# Nanobody mutations against a pilus formation protein

The site on this pilus formation protein N-terminal domain-containing protein posed a mixed chemical problem. Its strands presented aromatic and aliphatic side chains among aspartates and glutamates, so a binder had to cover oily surface without leaving the neighbouring charges unpartnered.

Target sequence: MKKLQKLYLTVMLMLSLFASEARAIGYPIIEDAILELQIAKSGPTRITIVGEKILDIFVHPQEAVEAVIHSSGCLVVLPQAGADGVFITIFGDNETVQDLSLRFTKKSPSPVRLIKFNLDNELSNTKERINNEKKLPNNQ

Starting nanobody: DVQLQESGGGLVQAGGSLRLSCAASGSIDSFILIGWWRQAPGKEREFVARILRGSDPKLADSVKGRFTISIDSAENTLALQMNRLKPEDTAVYYCFAYSSRKYWGQGTQVTVSS

Co-folded model of the target and the binder:
Amino acid sequence: MKKLQKLYLTVMLMLSLFASEARAIGYPIIEDAILELQIAKSGPTRITIVGEKILDIFVHPQEAVEAVIHSSGCLVVLPQAGADGVFITIFGDNETVQDLSLRFTKKSPSPVRLIKFNLDNELSNTKERINNEKKLPNNQ
Amino acid sequence: DVQLQESGGGLVQAGGSLRLSCAASGSIDSFILIGWWRQAPGKEREFVARILRGSDPKLADSVKGRFTISIDSAENTLALQMNRLKPEDTAVYYCFAYSSRKYWGQGTQVTVSS
Repeated sequence: MKKLQKLYLTVMLMLSLFASEARAIGYPIIEDAILELQIAKSGPTRITIVGEKILDIFVHPQEAVEAVIHSSGCLVVLPQAGADGVFITIFGDNETVQDLSLRFTKKSPSPVRLIKFNLDNELSNTKERINNEKKLPNNQ
Repeated sequence: DVQLQESGGGLVQAGGSLRLSCAASGSIDSFILIGWWRQAPGKEREFVARILRGSDPKLADSVKGRFTISIDSAENTLALQMNRLKPEDTAVYYCFAYSSRKYWGQGTQVTVSS
């Protein structure tokens, strides 16, 4: 493992730190798992599924948050006083189901984007005809 | 493991009615969500109707006023009553349930002729 590979790993780590802007952090949908997220205790958090409208939610315990599904298909969650967290199952209008475990912490509110990790390479293949598993990070 | 089995599909003339049933091998009242999706040839599967625990039933706009969804706890079945059927309702109808994972039935064909 050469100095060049270690340099690439260091650069990729530094890039991820710079990409940690509070506004744009997305989370992959992993339907077979509970996603554990931290959200702001002191303000509302907007949650979306990229490419879908949120159809429904199931909240437990219901009193832990105020939750509203806006007509645009986004979910707004406001933690209630005395609660430390909540479990929410989100149902999208295109078959997506995602279980979330939200912990309420002292941080500024930040939107949550749930991203279907989709290897729909039909849209990406027009830009990337190279079938090279080394094209992105850790591939040197 | 839960199994879902649809029945009641068939051929019907426009304006007619059908009643679909979905039998579940486990207790139907244990699901967080149970409902119906449908898929027409060449199209993506789309939402039709669902029952969410602790909430009123919800139906897609395209079927509101024509379809009714219900649970028969004694029979342990989910039903979809479809009235005033239109040719665009032609599809395979799937029973769907969620508790800790997604469960799909095998589907039942509904064909509405003009």

Residues were numbered sequentially along each chain, not by an antibody scheme. All structures and binding effects described here were predicted by computation, and none was measured. Each candidate was compared with the baseline, the best design up to that point.

## Contacts from the CDR loops

The first candidate changed lysine 58 to arginine in CDR2, and computed binding fell sharply. Lys58 had packed against target Leu55, hydrogen-bonded to its backbone and formed a salt bridge with target Asp56. The variant could not be placed reliably, so no new contacts explained the cost of a mutation that kept the charge.

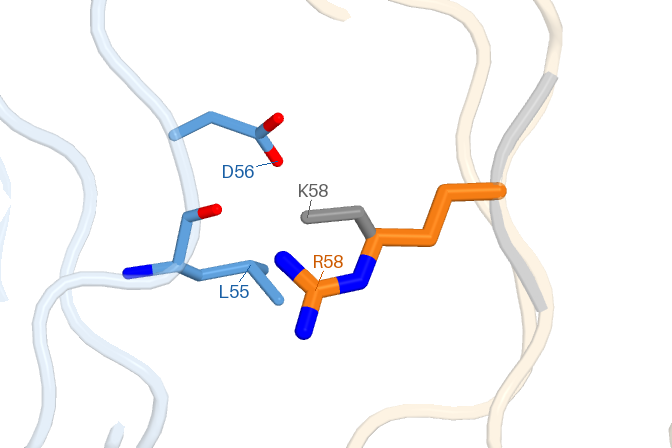
Lysine 58 to arginine, overlaid on the baseline pose near Leu55 and Asp56, with the old side chain gray, the new one orange and target residues blue. The close-ups each come from a single predicted structure, whose polar contacts are dashed; only those that persist from model to model count as bonds in the text.

Combining isoleucine 32 to leucine, arginine 50 to histidine and lysine 102 to leucine made the nanobody much less likely to bind, by the model. Ile32 in CDR1 had rested on target Phe58 and Phe91. Arg50 in CDR2 had paired with target Asp56, while Lys102 in CDR3 had paired with target Glu31, hydrogen-bonded to the Glu95 backbone and lain against Val97. No dependable pose emerged, perhaps because acidic partners were left without their positive charges.

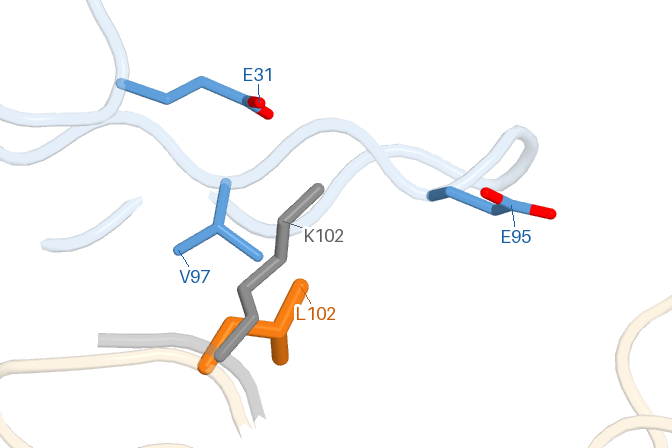
Lysine 102 to leucine, overlaid on the baseline pose near target Glu31, Glu95 and Val97.

With isoleucine 32 to leucine, leucine 52 to phenylalanine and tyrosine 98 to tryptophan, computed binding again dropped steeply. Leu52 in CDR2 had contacted target Asp56 and Phe91. Tyr98 in CDR3 had covered target Thr89, Phe91 and Val97 and hydrogen-bonded to Asp99. The larger rings may have crowded Phe91, although the complex was too uncertain to show this.

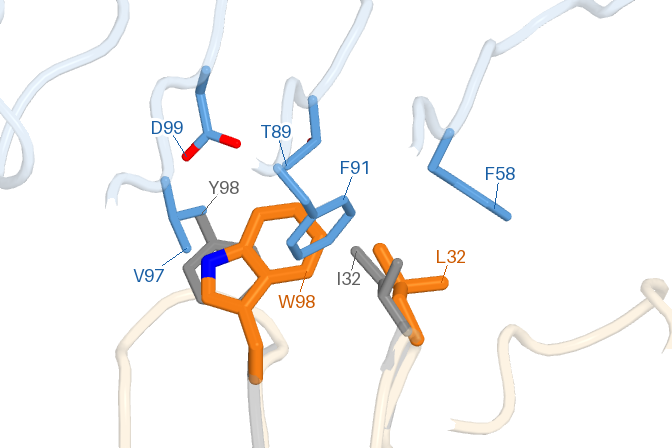
Tyrosine 98 to tryptophan and isoleucine 32 to leucine, overlaid near target Phe58, Thr89, Phe91, Val97 and Asp99.

The next candidate carried leucine 33 to phenylalanine, leucine 52 to phenylalanine and tyrosine 98 to histidine, and was far less likely to bind in the model. All three original residues, including Leu33 in CDR1, had touched target Phe91. Reshaping that pocket from several sides may have spoiled its fit, and the pose was unresolved.

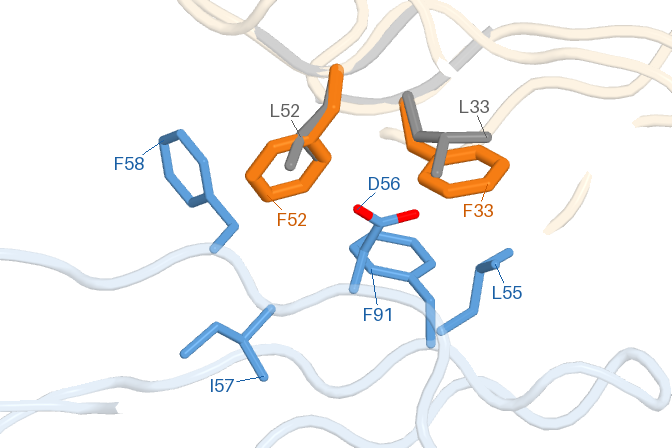
Leucines 52 and 33 to phenylalanine, overlaid near target Leu55, Asp56, Ile57, Phe58 and Phe91.

Leucine 33 to proline alone caused a large fall in computed binding. The contact with target Phe91 gave way to no trustworthy arrangement. Proline restricts the backbone and lacks an amide hydrogen, so it may have distorted the end of CDR1.

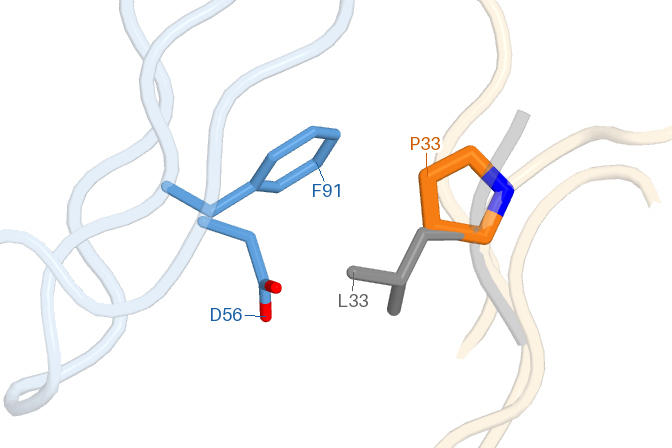
Leucine 33 to proline, overlaid near target Asp56 and Phe91.

After leucine 52 to arginine, computed binding also went far down. Arginine might in principle have paired with target Asp56, but no convincing complex formed. A long, charged side chain was plausibly a poor replacement for compact leucine against target Phe91.

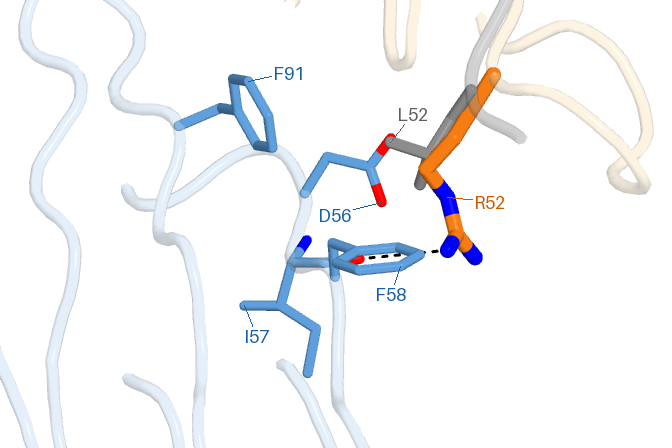
Leucine 52 to arginine near target Asp56, Ile57, Phe58 and Phe91.

Leucine 52 to methionine, tyrosine 98 to threonine and lysine 102 to arginine together left the design much less likely to bind, by the model. Its position on the target became uncertain. Methionine stayed nonpolar and arginine stayed positive, but threonine was probably too short to span target Thr89, Phe91 and Val97 as Tyr98 had. The individual effects were not separated.

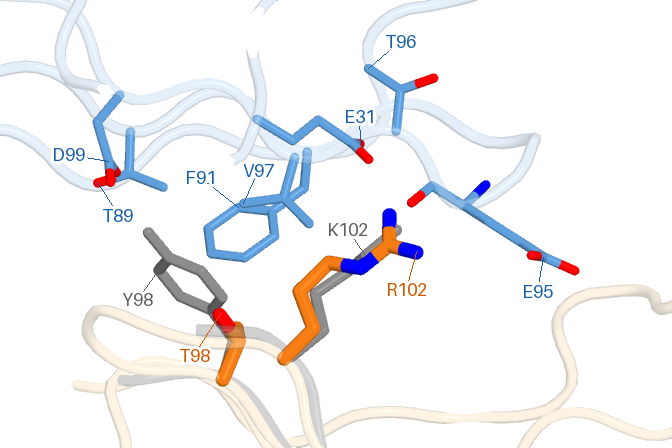
Lysine 102 to arginine and tyrosine 98 to threonine, overlaid near target Glu31, Thr89, Phe91, Glu95, Thr96, Val97 and Asp99.

A candidate with arginine 53 to phenylalanine, lysine 58 to tyrosine and tyrosine 98 to arginine lost heavily in computed binding. Arg53 in CDR2 had lain against target Phe58. The mutations also removed a charge beside target Asp56 and put one where Tyr98 had covered largely nonpolar surface. Either could have contributed, but there was no firm pose to inspect.

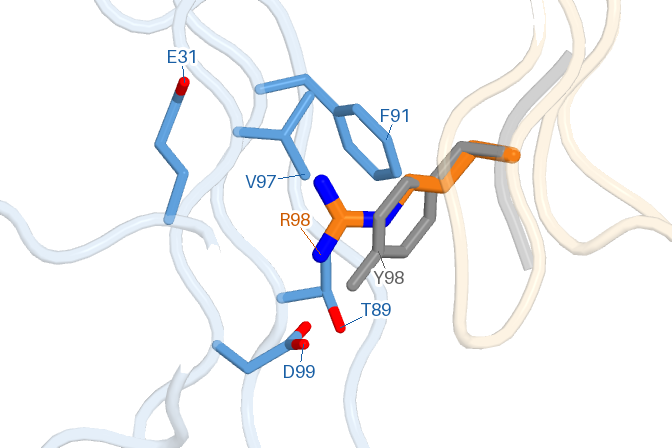
Tyrosine 98 to arginine, overlaid near target Glu31, Thr89, Phe91, Val97 and Asp99.

For leucine 52 to phenylalanine, tyrosine 98 to threonine and lysine 102 to threonine, the model gave a far lower likelihood of binding. No reliable placement was found. Shortening both CDR3 side chains presumably uncovered target Val97 and gave up the polar links to Asp99 and Glu31. The starting nanobody remained the baseline.

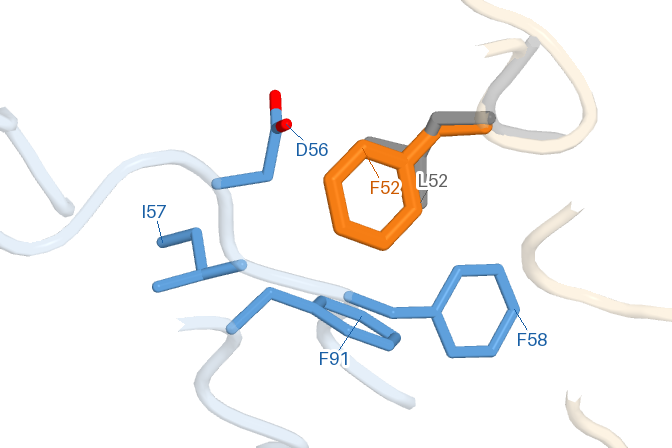
Leucine 52 to phenylalanine, overlaid near target Asp56, Ile57, Phe58 and Phe91.

## The Asp56 edge and the framework face

Leucine 33 to glutamine, lysine 58 to arginine and serine 99 to arginine together raised computed binding greatly. Gln33 still lay on target Phe91, now offering a polar amide at this partly acidic site. Arg58 kept the hydrogen bond to the target's Leu55 backbone and the Asp56 salt bridge, though not the packing on Leu55. Binder residue 99 made no lasting contact before or after. Elsewhere, framework Trp37 gained contact with target Asp93 and Glu95, and Tyr98 packed against target Asp99.

No single mutation could be credited, and since Arg58 alone had fared poorly, its effect apparently depended on its companions. This candidate became the baseline.

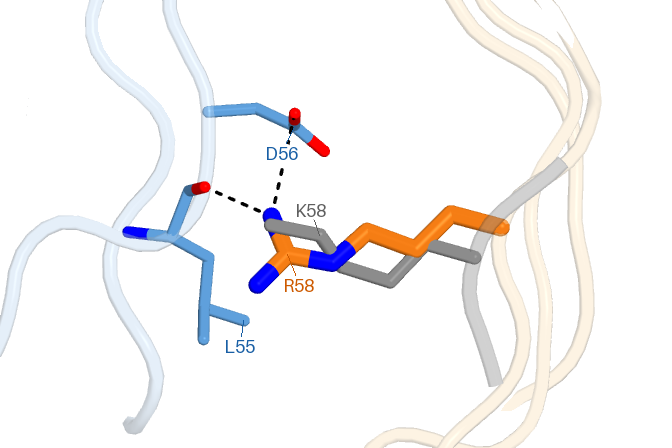
Lysine 58 to arginine near target Leu55 and Asp56.

Computed binding went down markedly with glutamine 33 to leucine, arginine 53 to alanine and arginine 58 to lysine. Leu33 and Lys58 preserved the contacts of the residues they replaced, and Arg50 added packing on target Asp56. However, Ala53 scarcely reached target Phe58, and Trp37 lost Asp93 and Glu95. Those losses may have mattered; Arg99, still present, was not enough to offset the three mutations.

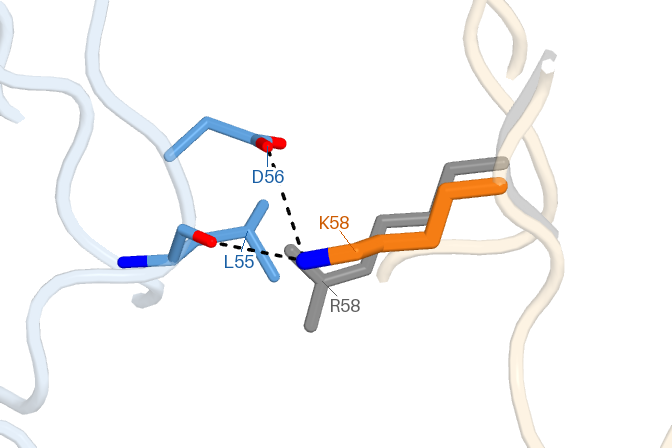
Arginine 58 to lysine near target Leu55 and Asp56.

## CDR3 and the aromatic patch

Serine 100 to glycine in CDR3 made the design more likely to bind, by the model. Ser100 had only grazed target Glu31 and Asp99, and Gly100 likewise only brushed Asp32 and Asp99. Direct contacts did not explain the gain, although glycine may have let the loop turn more comfortably.

The mutation was carried forward. In this new baseline, Gln33 hydrogen-bonded to target Asp56, Arg58 no longer paired with it, and Ile32 and Leu52 packed on target Phe58 rather than Phe91.

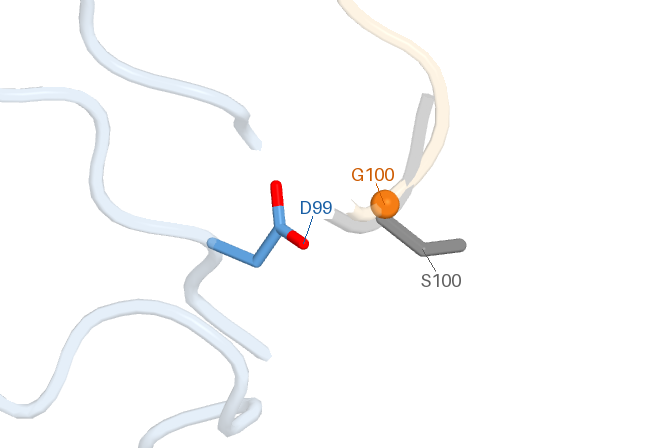
Serine 100 to glycine near target Asp99.

Leucine 52 to arginine, glycine 100 to isoleucine and lysine 102 to tyrosine sent computed binding steeply down. The model settled on no clear complex. The candidate placed a charge where Leu52 had met target Phe58, put a branched residue into the CDR3 loop and removed the partner of target Glu31, any of which could have been costly.

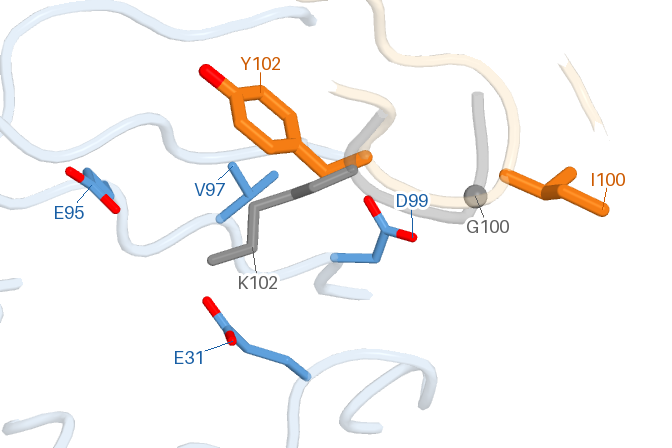
Lysine 102 to tyrosine and glycine 100 to isoleucine, overlaid near target Glu31, Glu95, Val97 and Asp99.

With glutamine 33 to arginine, arginine 53 to leucine and serine 55 to threonine, computed binding decreased. Arg33 kept target Phe91 and turned the Asp56 hydrogen bond into a salt bridge, while Arg58 regained its own bridge to Asp56. Leu53 still met target Phe58, and binder residue 55 in CDR2 stayed without a persistent contact. The contacts gave no obvious reason for the decline, though positive charge may have become crowded around Asp56.

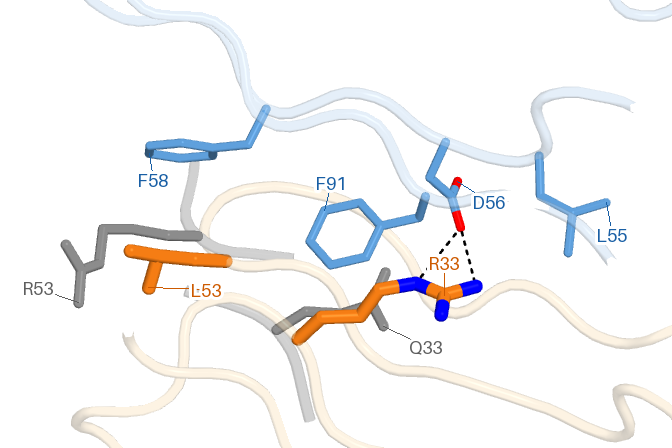
Glutamine 33 to arginine and arginine 53 to leucine near target Leu55, Asp56, Phe58 and Phe91.

The model found binding much less likely after arginine 50 to tyrosine, leucine 52 to histidine and tyrosine 98 to leucine. The pose was indeterminate. Tyr50 could not form a salt bridge with target Asp56, His52 brought polarity to the position facing target Phe58, and Leu98 lacked a hydroxyl for target Asp99. These were plausible, unseparated causes.

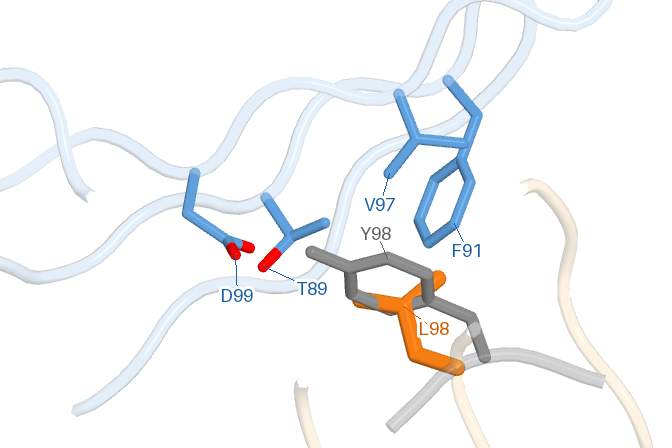
Tyrosine 98 to leucine near target Thr89, Phe91, Val97 and Asp99.

Isoleucine 32 to methionine left computed binding essentially unchanged. The longer side chain kept target Phe58 and also reached Thr89 and Phe91, but Arg53 lost its hold on Phe58. Gain and loss may have cancelled, and the baseline kept Ile32.

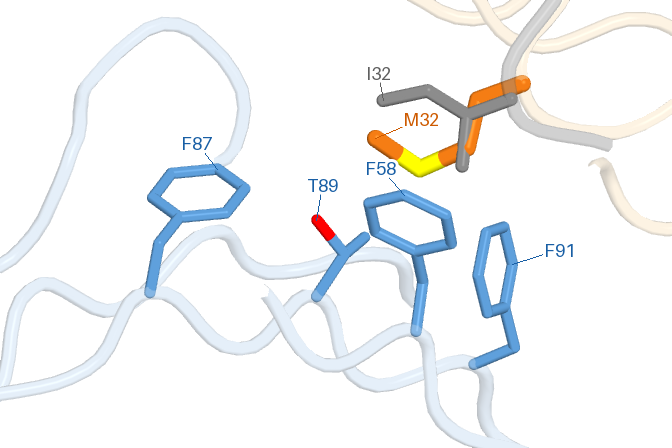
Isoleucine 32 to methionine near target Phe58, Phe87, Thr89 and Phe91.

A large drop in computed binding followed isoleucine 32 to leucine, leucine 52 to alanine and tyrosine 98 to phenylalanine. No credible complex was obtained. Alanine offered less surface for target Phe58, and phenylalanine kept the ring but not the hydroxyl for target Asp99, so both packing and hydrogen bonding may have suffered.

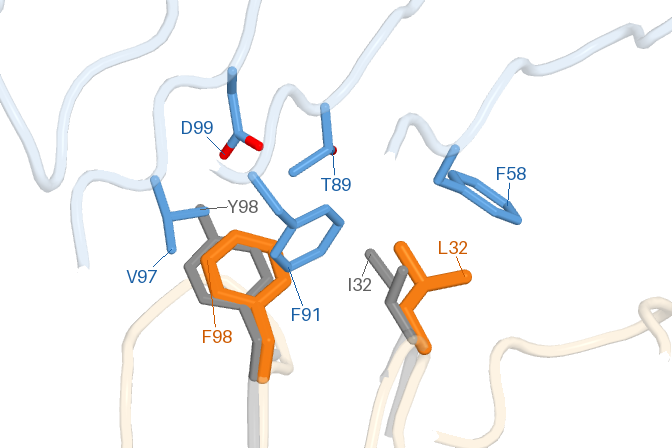
Tyrosine 98 to phenylalanine and isoleucine 32 to leucine, overlaid near target Phe58, Thr89, Phe91, Val97 and Asp99.

Lysine 102 to glycine by itself made the nanobody far less likely to bind, by the model, and left its placement uncertain. Lys102 had engaged target Glu31, Val97 and the Glu95 backbone. Glycine supplied neither a charge nor an aliphatic stem, which suggested that this side chain helped anchor CDR3.

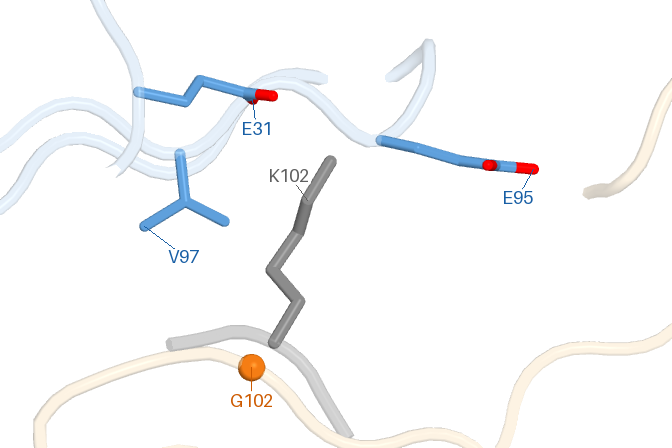
Lysine 102 to glycine, overlaid near target Glu31, Glu95 and Val97.

## The interface as a whole

The best design carried leucine 33 to glutamine, lysine 58 to arginine, serine 99 to arginine and serine 100 to glycine. Its computed binding was far above that of the start, and its predicted interface was moderately confident.

Final sequence: DVQLQESGGGLVQAGGSLRLSCAASGSIDSFIQIGWWRQAPGKEREFVARILRGSDPRLADSVKGRFTISIDSAENTLALQMNRLKPEDTAVYYCFAYRGRKYWGQGTQVTVSS

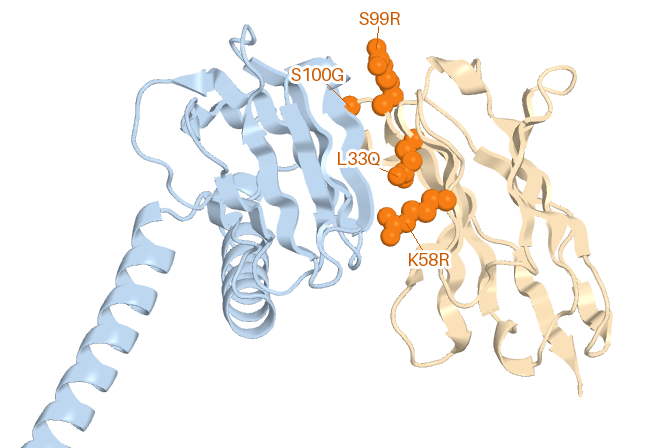
The final complex, with the target pale blue, the binder pale orange and side chains that differ from the start as orange spheres.

The predictions favored nonpolar cover for the target's aromatic patch, with polar partners around it. Binder Ile32 (or methionine), Leu52 and Arg53 covered target Phe58. Binder Tyr98 spanned target Thr89, Phe91 and Val97 while hydrogen-bonding to Asp99; every candidate replacing it fared poorly, though all carried other mutations. Target Asp56 was met by positive Arg50 and neutral Gln33, Glu31 by the long, positive Lys102, and the Leu55 backbone by Arg58. In the framework, Trp37, Arg45 and Trp104 surrounded target Glu95, and Phe47 lay on target Leu55.

The model also preferred glycine to serine at binder position 100. It disfavored proline at 33, arginine at 52 and removal of the side chain at 102, and it did not reward a candidate that added salt bridges to target Asp56. Arginine at 58 was favored only in combination with Gln33 and Arg99.